# Editing a nanobody against a VOC family protein

The starting design is a 124-residue nanobody that sits against a largely helical face of a VOC family protein from Hyphomicrobiales.

Target: MLDHIGIHTHQLPLMKDFYETALAPLGYEKIFEHEDGAGFGQDGEISLWLVSTGHNGRGVNIALQSEDRLGVVRFYNAAMESGAKSNGGPSLRPQFHPDFFAAFVIDPDGNNLSAICRSPEWVEG

Starting binder: QVQLQESGGGLVQAGGSLRLSCATSTHLSRISFVAWFRQAPGKEREFVAVLNLVGGGTDYANSVKNRFTISRDNAKNTVYLQMNSLKPEDTAVYYCAAELSRYYYRRGKYKLNWGQGTQVTVSS

The two are predicted to dock like this:
Amino acid sequence: MLDHIGIHTHQLPLMKDFYETALAPLGYEKIFEHEDGAGFGQDGEISLWLVSTGHNGRGVNIALQSEDRLGVVRFYNAAMESGAKSNGGPSLRPQFHPDFFAAFVIDPDGNNLSAICRSPEWVEG
Amino acid sequence: QVQLQESGGGLVQAGGSLRLSCATSTHLSRISFVAWFRQAPGKEREFVAVLNLVGGGTDYANSVKNRFTISRDNAKNTVYLQMNSLKPEDTAVYYCAAELSRYYYRRGKYKLNWGQGTQVTVSS
Repeated sequence: MLDHIGIHTHQLPLMKDFYETALAPLGYEKIFEHEDGAGFGQDGEISLWLVSTGHNGRGVNIALQSEDRLGVVRFYNAAMESGAKSNGGPSLRPQFHPDFFAAFVIDPDGNNLSAICRSPEWVEG
Repeated sequence: QVQLQESGGGLVQAGGSLRLSCATSTHLSRISFVAWFRQAPGKEREFVAVLNLVGGGTDYANSVKNRFTISRDNAKNTVYLQMNSLKPEDTAVYYCAAELSRYYYRRGKYKLNWGQGTQVTVSS
């Protein structure tokens, strides 16, 4: 069982702002803040760390769950407004699953980050 | 917060067309997306279409795909729903919904802003 993910970065201030903005639509908050790192998670539990020390990972690919399809759209738009590069806008990808709705971005360090919804739910109105 | 006003509803015969308009109180460049929902009597509100104003992507409910087209006019701060080949089953109150992109950065709760709706009635 995965406990958390750590991302090493040489541009921590930019990455802190990016992840705070991009992950908020998915229910993540910045739980811990320090000049050498930040911790993000839900319900007071950190599951993703940004750290300024160590060797950057290359080819990291992180997919986060969204409760509904609108959360995927919100994630993508927040990430793009924060300087992400698109790696695929919000859409159905039925080759993976009939209800697989996802968006893919590239973060400021070149890591792949995505949000996925596996249900047909758009929003409870 | 953004104010939305729908227009263009009315009575039309099956097979006909209507274009709904969603006028926004601000420039579309400040809006994250615009979506259309509809609600028929005795039914729950259902998704119809969405235009993502970041990148221009669109998605449609299966029931309206290839008959409805969502589009925009930036000069008029308006998003349209072109409805072709209308069926009696399309009869509903149509609502547009949207939210501001910059509202998110101010850490408010995510909440759709809704218009008041426009009635579409399709008769056989």

Numbering runs sequentially along each chain, not by an antibody scheme. All structures here are computed, and every change in binding is a prediction, not a measurement.

The binder's S32 (CDR1) and N52 (CDR2) hydrogen-bond to target N77, while F33 rests against target L70 and V73. In CDR2, V50 meets target W122 and V54 lies against N77 and M80. Framework residues F47 and F37 cover target W122 and V123. From CDR3, E99 forms a salt bridge with target R74, Y110 leans on P25 and R74, and L112 touches L70 and V123.

## Step 1: V50I + Y103L

This pair ranks far higher than the start. I50 keeps the contact with target W122 and also reaches V73, plausibly filling a hydrophobic gap with its extra carbon. In CDR3, Y103 has no lasting contact, whereas L103 lies against target E81, and the backbone of binder R102 now hydrogen-bonds to E81 too. The credit cannot be divided between the edits, and both carry forward.

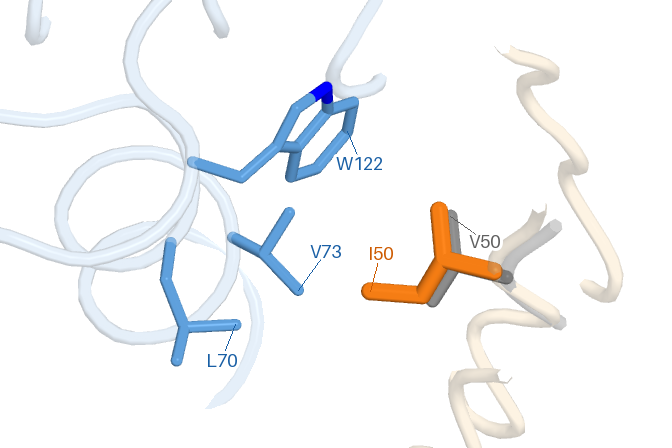
V50I beside target L70, V73 and W122, with the old side chain gray, the new one orange and target residues blue. In every panel, a dashed line is a polar contact in that particular model; some don't hold up in repeat predictions, and the text doesn't count them.

## Step 2: Y105R

Predicted binding is unchanged relative to the best design so far. Neither tyrosine nor arginine engages the target consistently from this CDR3 position, so the added charge seems to have no partner. The edit is not kept.

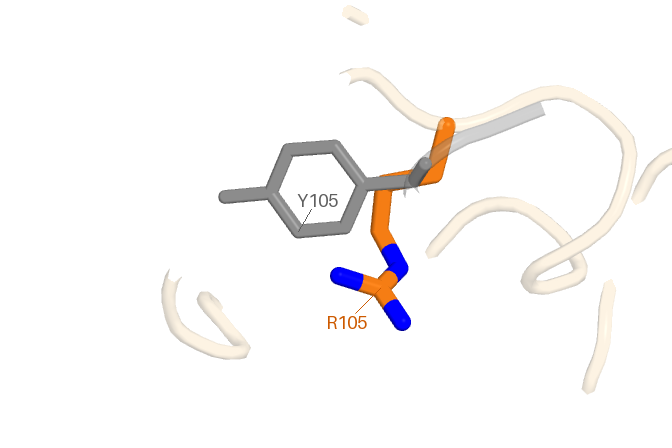
Y105R, with no target residue near enough to draw.

## Step 3: R106S

This edit is predicted to be harmless, but brings no gain and is set aside. Position 106 stays clear of the target with either side chain, which probably explains why losing a long, charged one costs nothing.

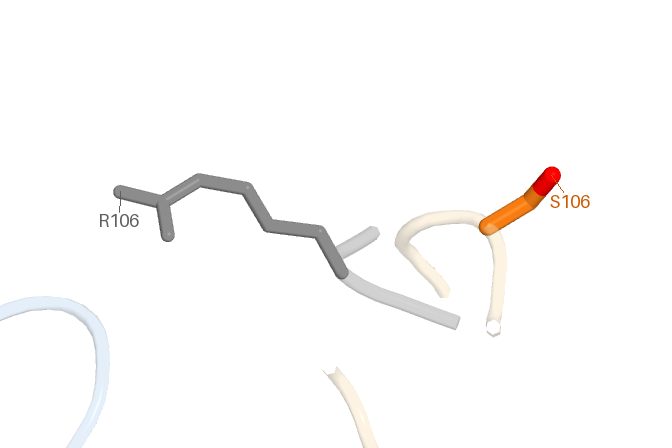
R106S, with the old binder laid onto the new pose and no target residue in drawing range.

## Step 4: V54I + R106S

The combination ranks lower and is dropped. Since R106S is neutral alone and still touches nothing, V54I is the likely cause. I54 keeps target N77 and M80 and extends to E81. Elsewhere, binder D59 gains a salt bridge to target R69 and a hydrogen bond to W122, but I50 loses V73. The larger side chain may nudge CDR2 out of its preferred fit.

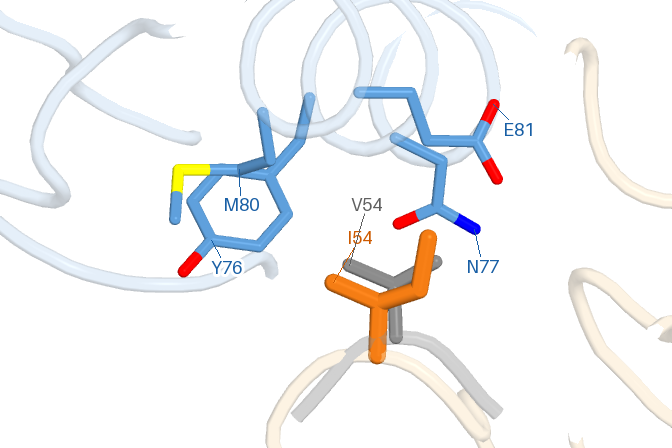
V54I among target Y76, N77, M80 and E81.

## Step 5: S32Y + E99S + S101A + L112F

The calculation strongly disfavors this set, and it is discarded. The variant cannot be placed reliably, so only the old contacts can be read. S32 hydrogen-bonds to target N77, E99 pairs with R74, S101 hydrogen-bonds to E81, and L112 touches L70. Replacing so many polar partners at once is a plausible cause, though no one edit can be blamed.

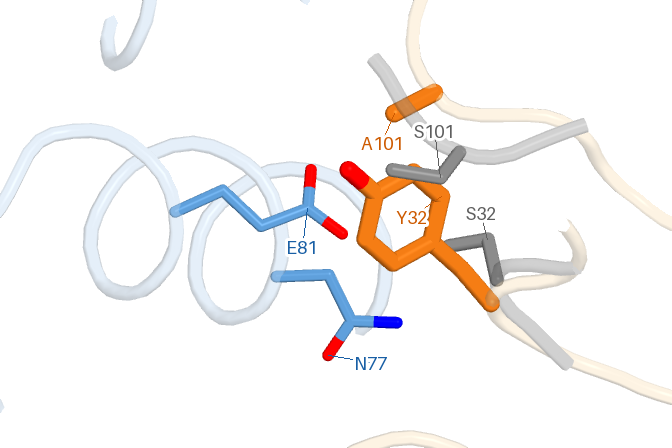
S32Y and S101A laid onto the earlier design's pose, beside target N77 and E81.

## Step 6: V54N

V54N comes out behind in the prediction, so valine stays. Asparagine still touches target N77 and adds a hydrogen bond to E81, but gives up M80. With isoleucine also apparently unwelcome, this spot seems to prefer a side chain that is both compact and nonpolar.

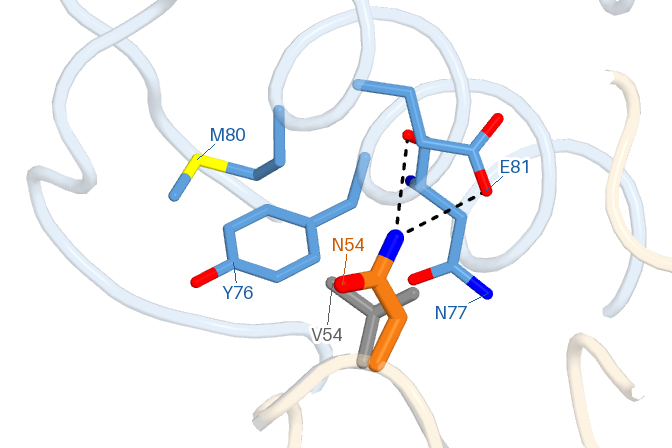
V54N next to target Y76, N77, M80 and E81.

## Step 7: Y110L

Predicted binding is reduced, and Y110 stays. Leucine touches target P25 and R74 just as tyrosine does, and binder W114 even picks up target E124. The contacts alone do not explain the drop.

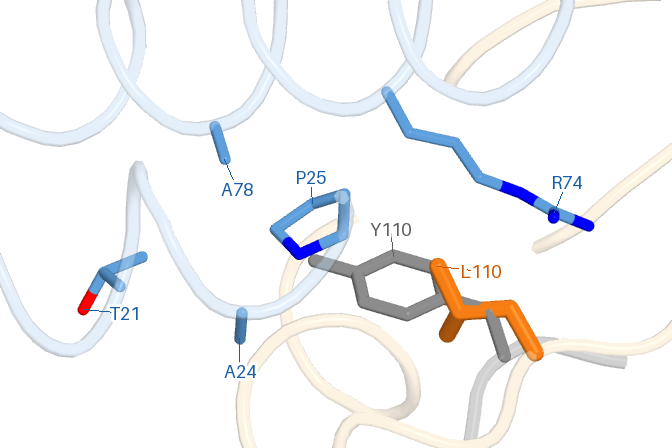
Y110L with target T21, A24, P25, R74 and A78.

## Step 8: F33L + I50Y + V54Y + R102T

This variant ranks far lower and is not kept. L33 holds target L70 but loses V73. Y50 retains V73 and W122, adds F101 and hydrogen-bonds to the P90 backbone. Y54 spreads from N77 and M80 to E81. T102 touches A78 and hydrogen-bonds to E81, as the R102 backbone did.

Against those additions, binder S32 loses a hydrogen bond to target N77, and L103 leaves E81. The bulky tyrosines may displace neighboring contacts, but the edits are not separated here.

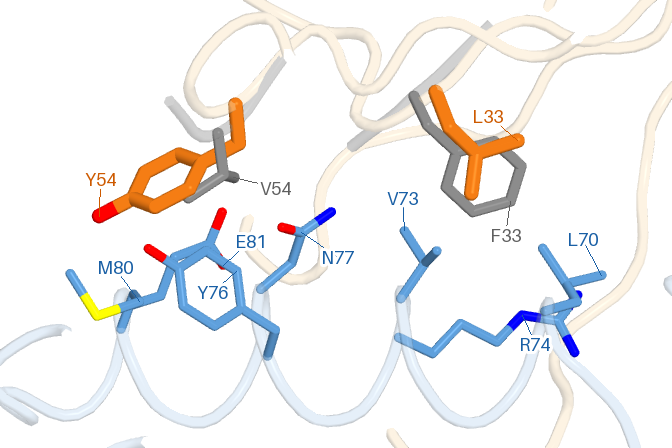
V54Y and F33L with target L70, V73, R74, Y76, N77, M80 and E81.

## Step 9: D59H + S101K + Y105R + R106S

Predicted binding is improved, and all four edits enter the best design so far. In CDR2, D59 touches target F101 and W122; H59 keeps both, adds S91 and hydrogen-bonds to the P90 backbone. A histidine ring may suit those aromatic neighbors better than a carboxylate does.

K101 replaces serine's hydrogen bond to target E81 with a salt bridge and side-chain packing. Unlike the unengaged Y105, R105 now forms salt bridges with target D17 and E20, though it also approaches the like-charged K30. Position 106 remains free. Y105R and R106S are each neutral alone, which points toward H59, K101 or a joint effect.

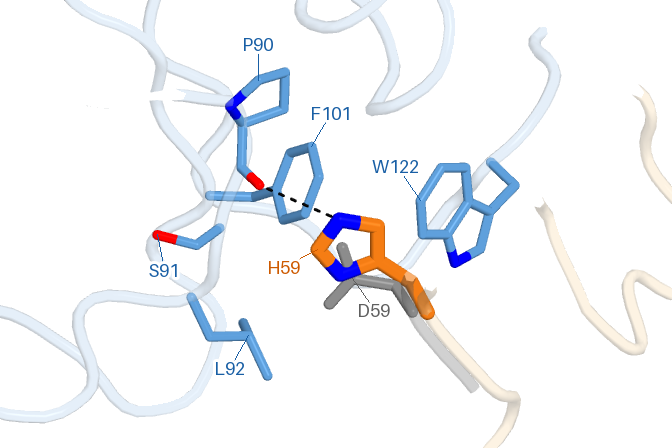
D59H beside target P90, S91, L92, F101 and W122.

## Step 10: Y104F

The design ranks about the same, and Y104 stays. Neither ring makes a stable contact from this CDR3 position, so the hydroxyl appears to have no job at the interface.

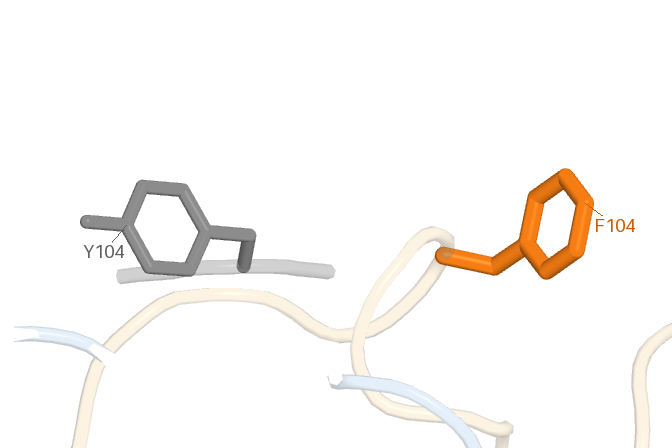
Y104F, with the old binder laid onto the new pose and no target residue close enough to show.

## Step 11: Y104V

The calculation is indifferent to this edit, which is left out. Valine touches target D17 where tyrosine has no partner, and the backbone of binder R105 gains a hydrogen bond to target T21. Evidently these additions bring no net benefit.

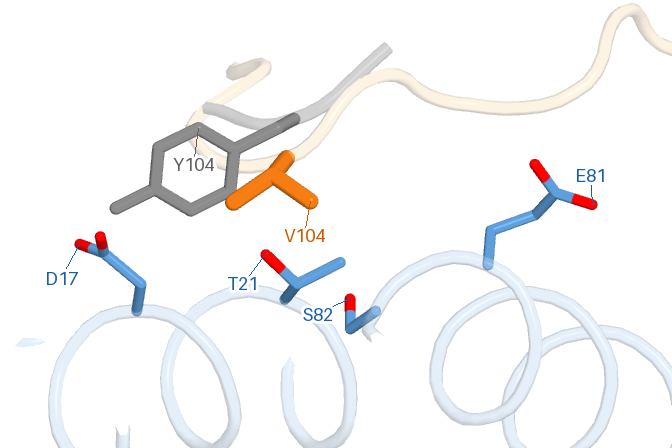
Y104V near target D17, T21, E81 and S82.

## Step 12: Y110L

On the current background, Y110L is predicted to be harmless, though it is not adopted. Leucine keeps target P25 and R74 but loses tyrosine's contact with A24, while binder R102 gains a hydrogen bond to target T21. The same edit ranks lower in step 7, so the intervening edits may make the design less reliant on this ring.

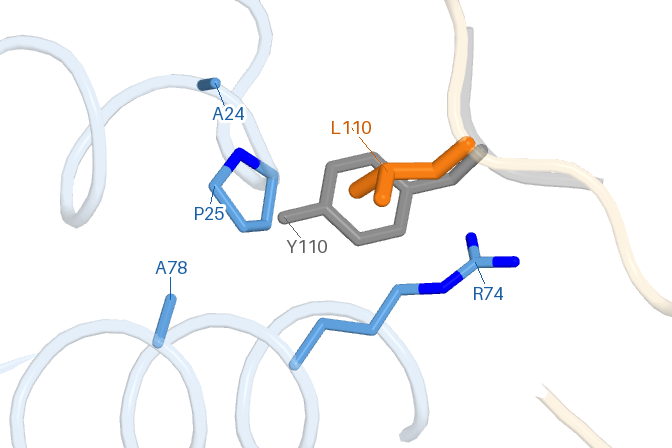
Y110L against target A24, P25, R74 and A78.

## Step 13: R105N + L112F

The pair leaves predicted binding about where it is, and neither edit is kept. N105 gives up the salt bridges to target D17 and E20, and also escapes the nearby K30. F112 keeps L70 and reaches V123. Either both edits matter little or they offset each other.

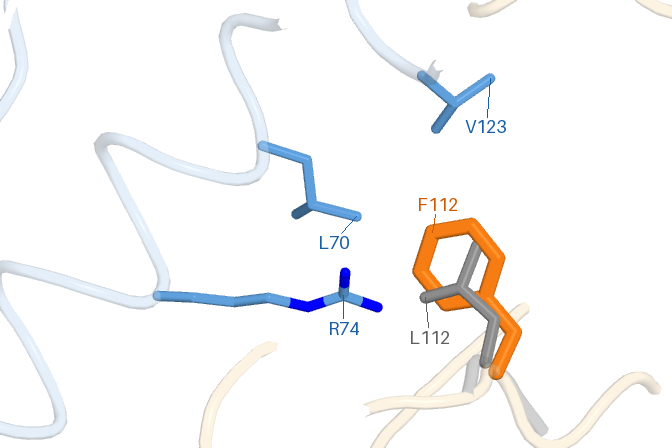
L112F with target L70, R74 and V123.

## Step 14: Y104S

This variant ranks level with the best design so far and is passed over. Serine only grazes target D17 and T21, and the R105 backbone again bonds to T21. Aromatic, branched and small polar side chains all fare alike here, suggesting that position 104 contributes little.

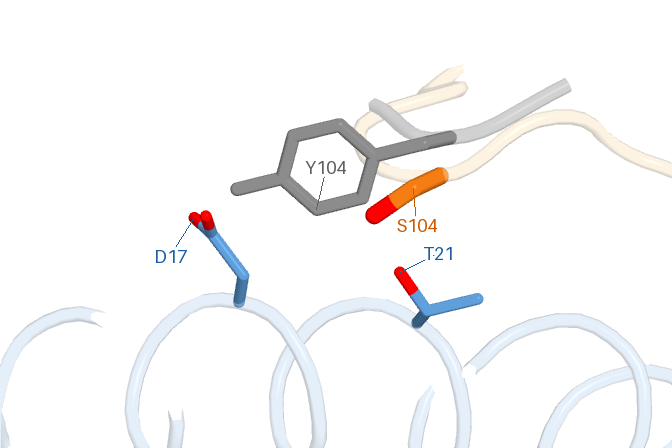
Y104S near target D17 and T21.

## Step 15: R102Q

R102Q is predicted to be helpful and carries forward. On this background, neither arginine nor glutamine holds a contact with the target. The gains are nearby: binder L103 settles against target T21 and A78, and R105 against E20. The effect looks indirect, perhaps because removing a charge next to K101 lets CDR3 seat more closely.

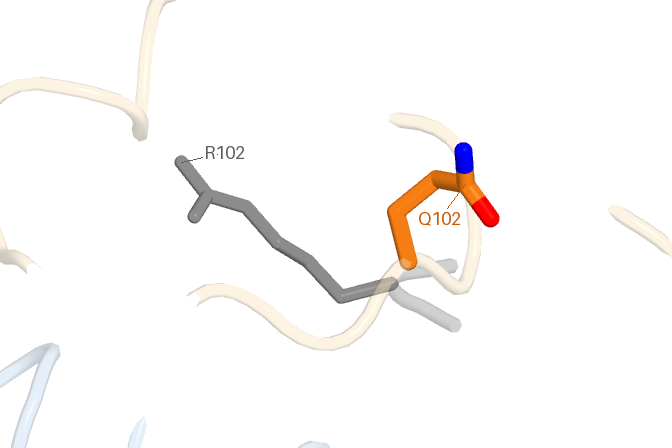
R102Q, with no target residue close enough to be drawn.

## Step 16: F33N + N52E + R105S + R107G

These edits come out far behind in the prediction and are dropped. The variant has no dependable placement on the target. Beforehand, F33 covers target L70, N52 hydrogen-bonds to N77, and R105 pairs with E20. R107 lies along P25 and G27, forms a salt bridge with E67, and shares a backbone hydrogen bond with A24. All three CDRs have an anchor altered, so the damage cannot be traced to one edit.

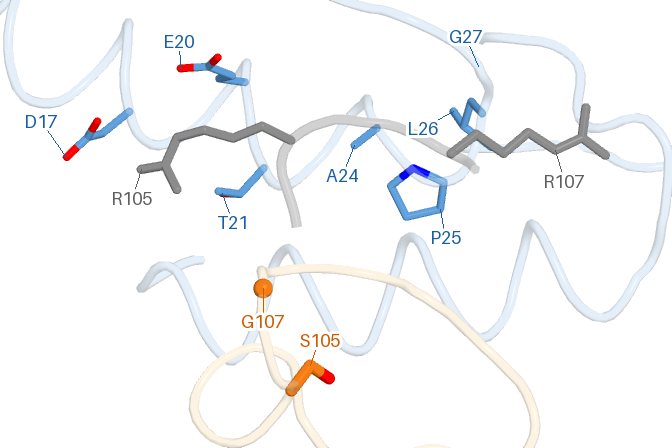
R107G and R105S laid onto the earlier design's pose, with target D17, E20, T21, A24, P25, L26 and G27.

## Step 17: E99V

Predicted binding is greatly reduced, and E99 stays. Valine cannot replace the salt bridge to target R74 and finds no other partner. Binder F33 now touches R74, but L103 loses target A78 and E81, and S106 loses E29. This suggests that the salt bridge also helps position the rest of CDR3.

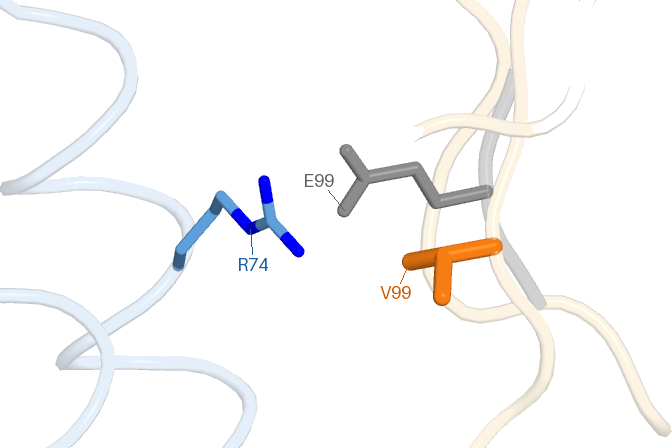
E99V beside target R74.

## The final design

The best design overall comes from step 15 and carries V50I + D59H + S101K + R102Q + Y103L + Y105R + R106S. It ranks far higher than the start, and its interface is predicted with confidence.

Final binder: QVQLQESGGGLVQAGGSLRLSCATSTHLSRISFVAWFRQAPGKEREFVAILNLVGGGTHYANSVKNRFTISRDNAKNTVYLQMNSLKPEDTAVYYCAAELKQLYRSRGKYKLNWGQGTQVTVSS

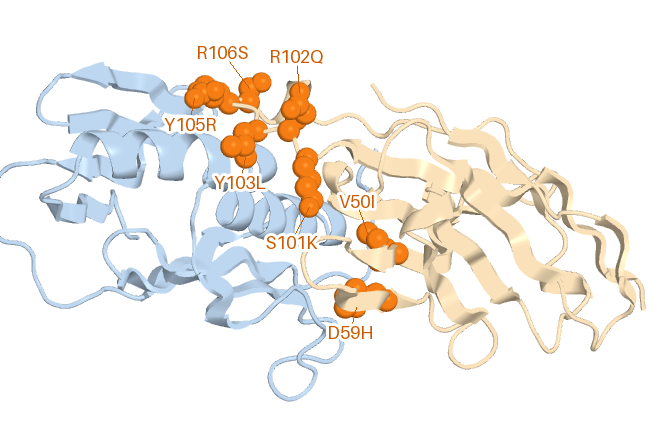
The whole final complex, with the target pale blue, the binder pale orange and side chains that differ from the start as orange spheres.

## What this target wants

The predictions most clearly favor an acidic residue at binder position 99, facing target R74. They also favor designs that keep S32 and N52 hydrogen-bonded to target N77, F33 against L70, and R107 paired with E67, although these positions are only tested in groups.

Around target W122 and V123, the favored designs offer hydrophobic and aromatic side chains: F37, F47, I50 and H59. Target M80 appears best served by a compact valine at binder position 54. Near target E81, the favored CDR3 has lysine at 101, uncharged glutamine at 102 and leucine at 103, with only the glutamine's benefit isolated. Tyrosine is the safer choice at 110, over target P25 and R74, while 104 to 106 look tolerant.

The predictions argue against removing the charge at 99, making 54 larger or polar, crowding CDR2 with tyrosines, or replacing several anchors at once. A new contact is not enough by itself, since several disfavored variants gain one while giving up another.